# Minibinder design review: UPF0235 protein HT051_01075

The target is the bacterial UPF0235 protein HT051_01075.

Target sequence: MLAVRLTPKSSRDGVDGAELHGEETYLKARVRALPSEGAANKALEKLIAKWLRVPGSSVSVAQGGKSRLKQVKIDGDPEELASKIEALLAS

Starting minibinder: SNEIDLELLSAKQHELLDKATEPIADGQEEGMKRIENASPEEMERIYAETVAYMDRIVAEYPIAKDNKAAYLAELRVQIDKLIAAQAAQ

Predicted starting complex, target first:
Amino acid sequence: MLAVRLTPKSSRDGVDGAELHGEETYLKARVRALPSEGAANKALEKLIAKWLRVPGSSVSVAQGGKSRLKQVKIDGDPEELASKIEALLAS
Amino acid sequence: SNEIDLELLSAKQHELLDKATEPIADGQEEGMKRIENASPEEMERIYAETVAYMDRIVAEYPIAKDNKAAYLAELRVQIDKLIAAQAAQ
Repeated sequence: MLAVRLTPKSSRDGVDGAELHGEETYLKARVRALPSEGAANKALEKLIAKWLRVPGSSVSVAQGGKSRLKQVKIDGDPEELASKIEALLAS
Repeated sequence: SNEIDLELLSAKQHELLDKATEPIADGQEEGMKRIENASPEEMERIYAETVAYMDRIVAEYPIAKDNKAAYLAELRVQIDKLIAAQAAQ
């Protein structure tokens, strides 16, 4: 699961980086989509899929449907996904 | 060039809008949490308090006026759903 703090109705779609709070790391993400439950979640799924270069069908909001703190499930090899995420955040 | 100047201005405006939108989104999220266990009277009070909070942000960041409206509209939708669910019981 990937923890994401989402801000809908932003000026751009993008991943801003990661923040560490205690033992948890959150991605900060923004989307242009309206803050309605379905629209924001679908936009986040598309953003993460594009950011990781994985199929859109492999990315889903699993928890936090109404919350700004989302848990995003990504299908695939956990070690490969973790390496991709670390590389993207390091750049 | 003129494109660089427009990009710099647009980037500044986007930064201000995004800066103001985060506390607006935080206010809506807090409102969403508070209405879950609230009576209809409490929901209306929570809505009014959320409006007042967001009005303070827009006073400081007028560019966020439309974002305030969009976030409040969604909070209202959720309040209406909860009230309708109670009435259907």

All structures and effects on binding described here are computed predictions, not laboratory measurements.

## H to W at position 14

This variant underperforms the starting design in silico. The binder's H14, in helix 1, rests against target S11, but with tryptophan there the complex cannot be modelled reliably. The larger, rigid ring may fit poorly against this target loop.

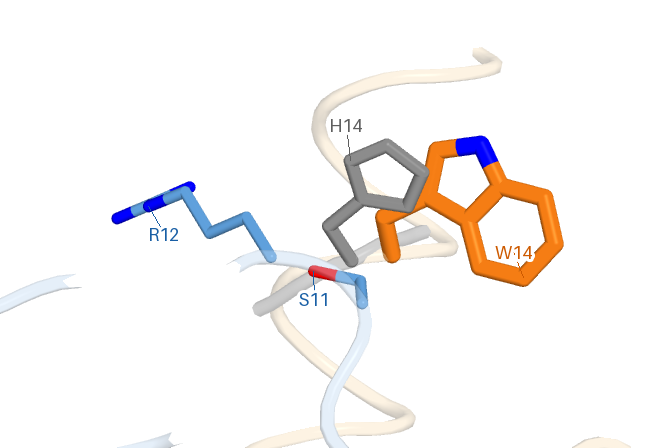
H to W at position 14 near target S11 and R12, with the old side chain gray, the new one orange and target residues blue. These views use one predicted model apiece and draw its polar contacts as dashes; the text counts only contacts that most of the models share.

## E to F at position 22 and Y to M at position 71

The pair is predicted to be very damaging. Binder E22 in helix 1 forms a salt bridge with target K28 and contacts target T7 and R68. Binder Y71 in helix 3 hydrogen-bonds to the backbone of target P8 and lies against target P8 and P35. The variant gives up both a charge and an aromatic hydroxyl and has no dependable binding mode, though the blame cannot be divided.

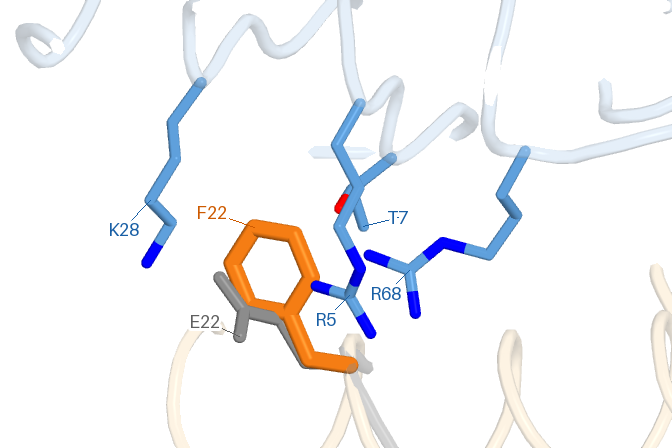
E to F at position 22, overlaid on the earlier pose, with target R5, T7, K28 and R68.

## L to V at position 17

The substitution is predicted to be harmless, but brings no gain and is not kept. The binder's L17 in helix 1 only grazes target S11, and the shorter valine makes no lasting contact, so little seems to depend on that touch.

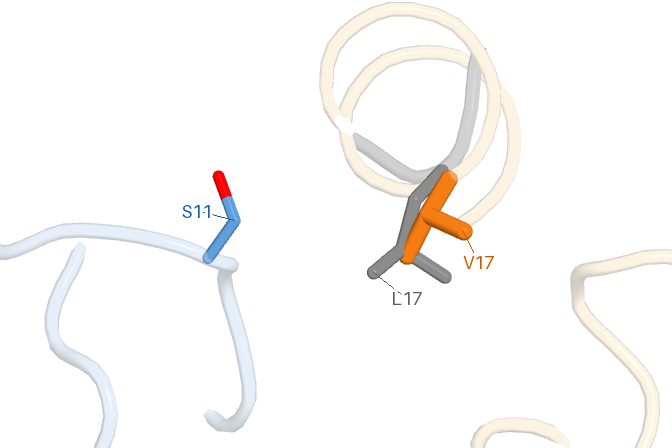
L to V at position 17, with target S11.

## E to Y at position 29

This variant outperforms the starting design in silico and becomes the running best. Binder E29, in helix 1, hydrogen-bonds to target S67 and the backbone of target R68. Tyrosine gives up those bonds and lies against both residues. A broad ring covering this loop appears to be worth more than the glutamate's polar contacts.

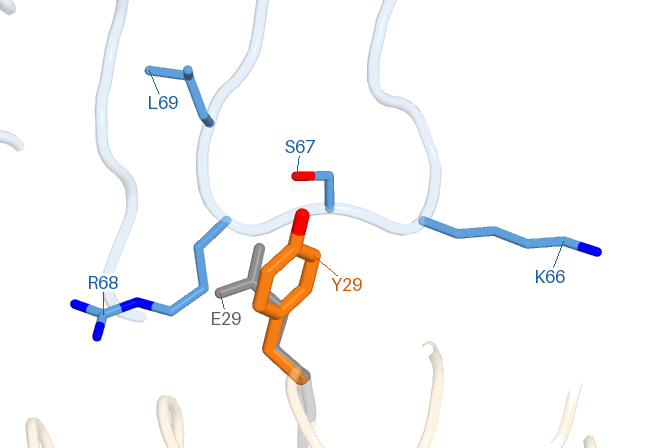
E to Y at position 29, with target K66, S67, R68 and L69.

## E to W at position 22

The result is a far poorer predicted binder. In the running best, binder E22 forms salt bridges with target K28 and R30, plus a backbone hydrogen bond to target R68. With tryptophan, the binder's placement becomes uncertain, plausibly because a bulky neutral ring replaces an acid among basic residues.

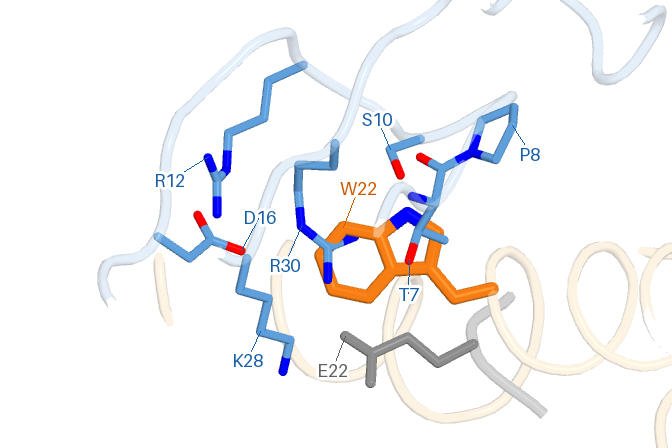
E to W at position 22, overlaid on the earlier pose, with nearby target residues including K28 and R30.

## Q to R at position 28

This variant is expected to be a much weaker binder. Binder Q28 in helix 1 just brushes target P35, and the arginine version yields no trustworthy complex. Losing so faint a contact hardly explains the drop; a positive charge may be unwelcome near this basic part of the target.

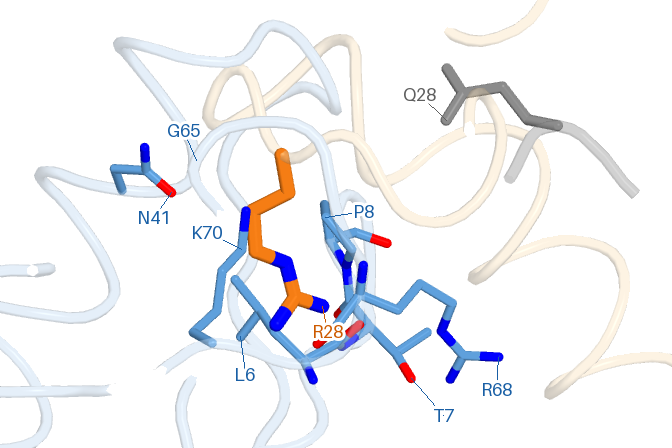
Q to R at position 28, overlaid on the earlier pose, with nearby target residues including P8, R68 and K70.

## L to V at position 6 and H to R at position 14

Together these substitutions are predicted to be advantageous, and both enter the running best. In the binder's N-terminal loop, V6 settles against target S11, whereas L6 has no consistent contact. Binder R14 keeps the histidine's contact with that serine, and binder E7 gains a salt bridge to target R32. The loop seems better seated, but neither substitution can be credited alone.

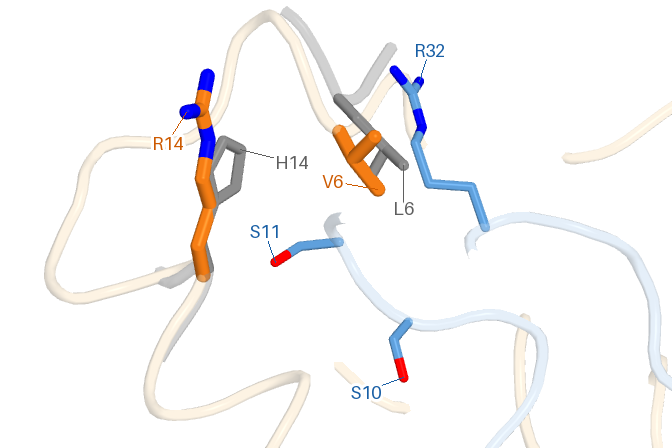
L to V at position 6 and H to R at position 14, with target S10, S11 and R32.

## D to E at position 18

Although chemically conservative, this substitution is predicted to be very harmful. Binder D18 in helix 1 hydrogen-bonds to both the side chain and backbone of target S11 and forms a salt bridge with target R30. Glutamate keeps the charge, yet no reliable complex emerges. Its extra methylene probably pushes the carboxylate out of register with these partners.

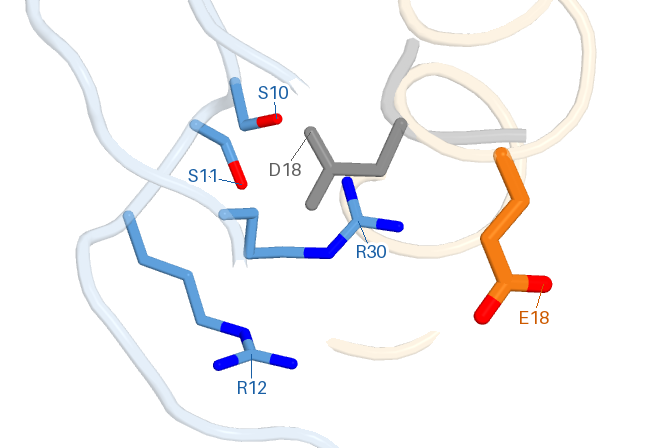
D to E at position 18, overlaid on the earlier pose, with target S10, S11, R12 and R30.

## A to P at position 11

Proline is predicted to be tolerated, leaving the running best unchanged. Neither residue at this binder position engages the target consistently. Proline often disrupts helices, but may cost little this near the start of helix 1.

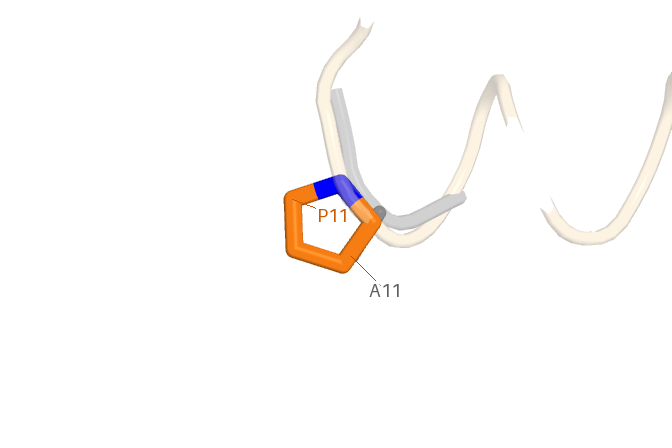
A to P at position 11, with no target residue close enough to draw.

## Y to R at position 71

This variant underperforms badly in silico. The ring of binder Y71 lies against target P8 and P35, and the residue hydrogen-bonds to the P8 backbone. With arginine, the binding mode is unresolved. Aromatic rings pair well with prolines, and a flexible, charged chain probably cannot supply the same flat surface.

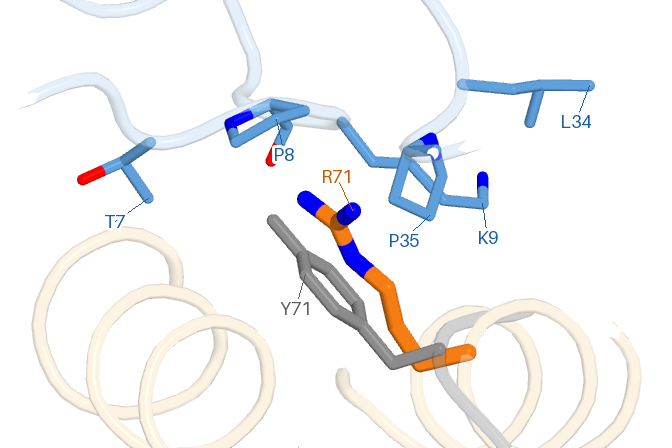
Y to R at position 71, overlaid on the earlier pose, with target T7, P8, K9, L34 and P35.

## Q to F at position 28

Phenylalanine gives a better predicted binder and is carried forward. Binder F28 sits against target P35, which glutamine only skims, suggesting another favorable pairing of ring and proline.

Neighboring contacts also shift and may contribute. Binder Y29 reaches target P8, while binder A25 leaves target R68. Binder E22 gains a hydrogen bond to target T7 and a salt bridge to target R68, loses its bridge to target K28, and escapes the like charge of target D16.

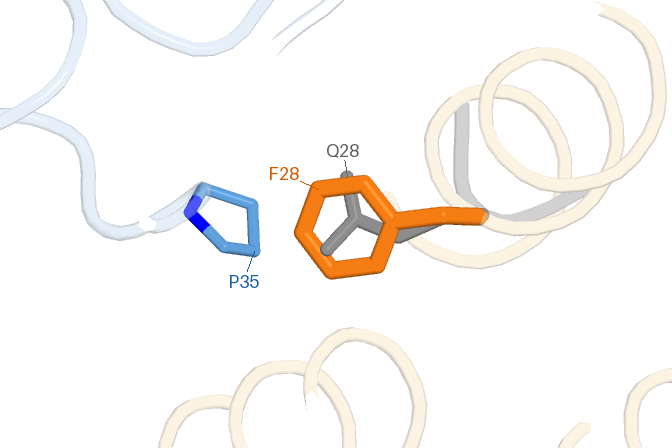
Q to F at position 28, with target P35.

## L to K at position 8

The substitution is predicted to be tolerated, with no benefit, and is not kept. Neither leucine nor lysine in this binder loop position holds a contact with the target, which may be why the added charge matters little.

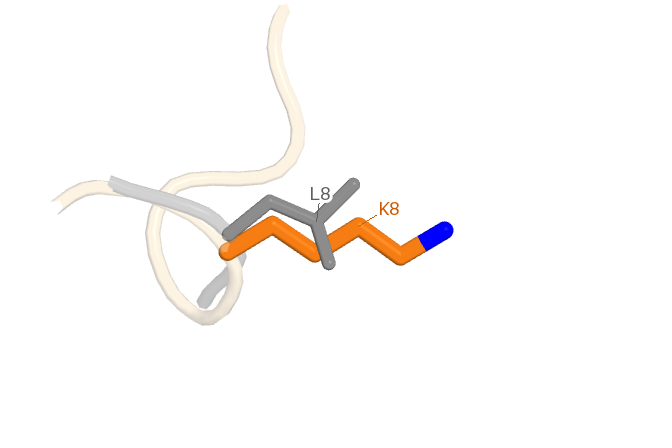
L to K at position 8, with no target residue close enough to draw.

## E to T at position 22

This variant is expected to be a weaker binder than the running best. Binder E22 now forms salt bridges with target R5, R30 and R68 and hydrogen-bonds to target T7. The short, neutral threonine manages only a hydrogen bond to R30. A new salt bridge between binder E3 and target K9 apparently does not make up the difference.

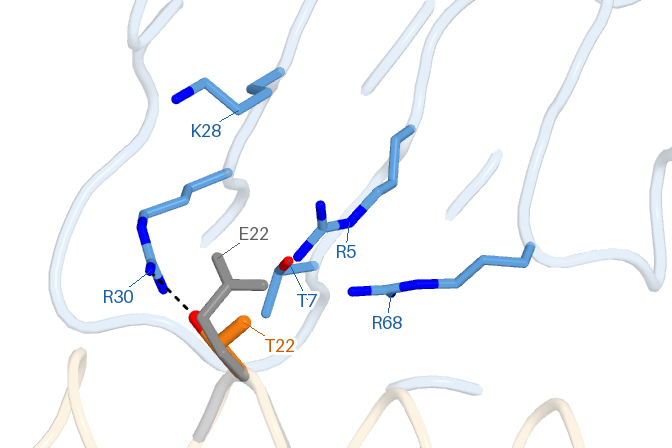
E to T at position 22, with target R5, T7, K28, R30 and R68.

## E to Q at position 22 and M to S at position 32

The combination is predicted to be severely damaging. Binder Q22 hydrogen-bonds to target T7 and R68 but cannot form the glutamate's salt bridges. Further along helix 1, S32 loses the methionine's faint contact with target K66. Binder E36 gains a salt bridge to that lysine, while binder D18 no longer nestles against target R30. The missing charge is a likely cause, although a contribution from S32 cannot be excluded.

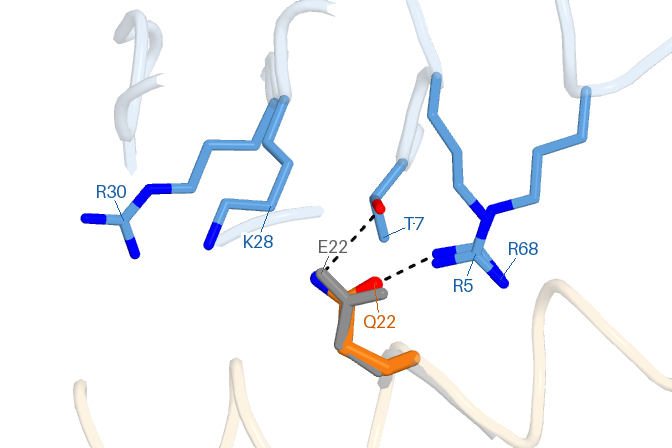
E to Q at position 22, with target R5, T7, K28, R30 and R68.

## E to F at position 22

Made alone, this substitution produces a much poorer predicted binder, with no dependable placement on the target. Phenylalanine cannot reproduce the salt bridges from binder E22 to target R5, R30 and R68. Aromatic and neutral polar replacements all fall short, pointing to a need for negative charge here.

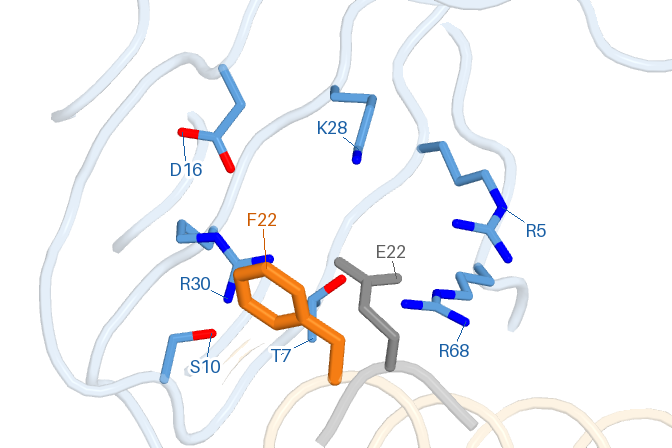
E to F at position 22, overlaid on the earlier pose, with nearby target residues including R5, T7, R30 and R68.

## Q to E at position 13 and Y to E at position 29

This variant underperforms the running best by a wide margin in silico. Binder position 13, in helix 1, stays clear of steady contact either way. Binder Y29 covers target P8, K66, S67 and R68, whereas the restored glutamate reaches only S67 and R68, regaining its hydrogen bonds. Binder A25 returns to target R68, but binder F28 loses target P35. Reduced aromatic contact is the likelier cause, given the earlier gain from tyrosine alone, though E13 is not tested separately.

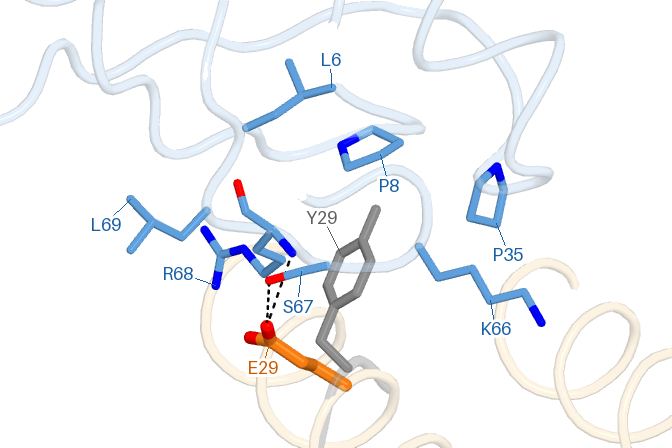
Y to E at position 29, with nearby target residues including P8, P35, K66, S67 and R68.

## Y to H at position 29 and N to R at position 67

These substitutions are predicted to be very harmful together, and the complex is no longer modelled with confidence. Histidine offers less surface than binder Y29 to target P8 and the loop from K66 to R68. In helix 3, binder N67 hydrogen-bonds to the backbone of target K9, so arginine would bring a positive charge beside that lysine. Either change could be responsible.

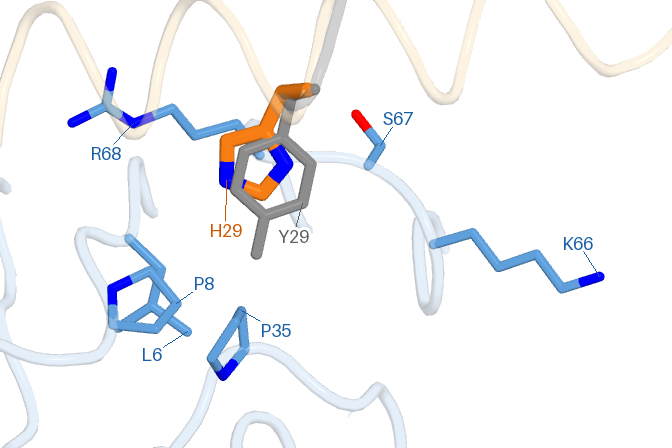
Y to H at position 29, overlaid on the earlier pose, with nearby target residues including P8, K66, S67 and R68.

## V to Q at position 6 and D to Y at position 26

The variant is expected to be a weaker binder and is not kept. Binder Q6 only grazes target S11, where valine sits snugly. In helix 1, binder Y26 leans on target R68 but forfeits the aspartate's salt bridges to target R5 and R68. Binder E7 also loses target R32, and binder E22 leaves target T7 and comes near the negatively charged target D16. The two substitutions' shares in the loss are unknown.

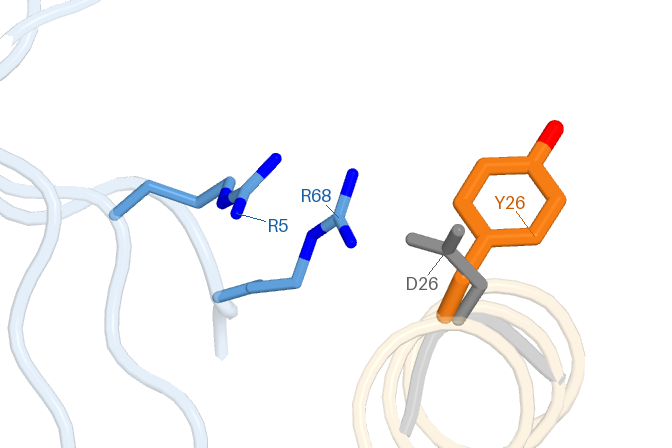
D to Y at position 26, with target R5 and R68.

## The final design

The best design overall carries L to V at position 6, H to R at position 14, Q to F at position 28 and E to Y at position 29. It far outperforms the starting design in silico, and its interface is predicted with confidence.

Final sequence: SNEIDVELLSAKQRELLDKATEPIADGFYEGMKRIENASPEEMERIYAETVAYMDRIVAEYPIAKDNKAAYLAELRVQIDKLIAAQAAQ

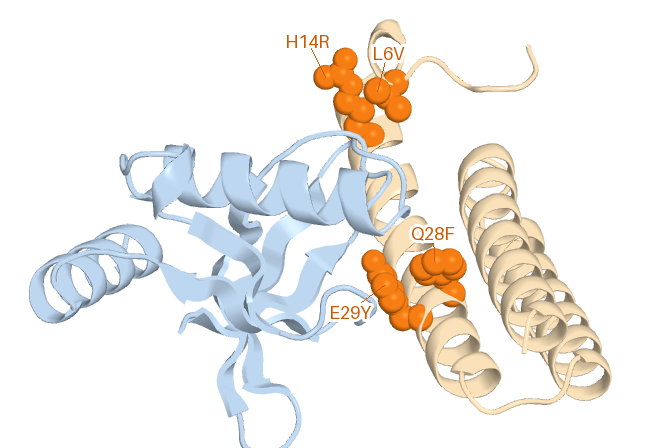
The final complex, with the target pale blue, the binder pale orange and side chains that differ from the start as orange spheres.

## What this target wants from a binder

The predictions favor acids along binder helix 1, facing the target's arginines. Position 18 needs the short reach of aspartate for target S11 and R30, and position 22 needs glutamate for target R5, R30 and R68. Binder D26 also pairs with target R5 and R68, though its value is not isolated.

They also favor aromatic rings against the target's prolines: binder F28 on P35, Y29 across P8 and the K66 to R68 loop, and Y71 against both prolines. Binder V6 and R14 are favored as a pair at target S11, accompanied by a salt bridge from binder E7 to target R32. Binder N67 meets target K9, and binder T21, A70 and E74 add contacts that remain untested. Binder positions 8, 11 and 17 tolerate the substitutions tried.

The modelled results argue against lengthening the acid at binder position 18, removing the charge at 22, putting tryptophan at 14, placing arginine at 28 or 71, or returning to glutamate at 29.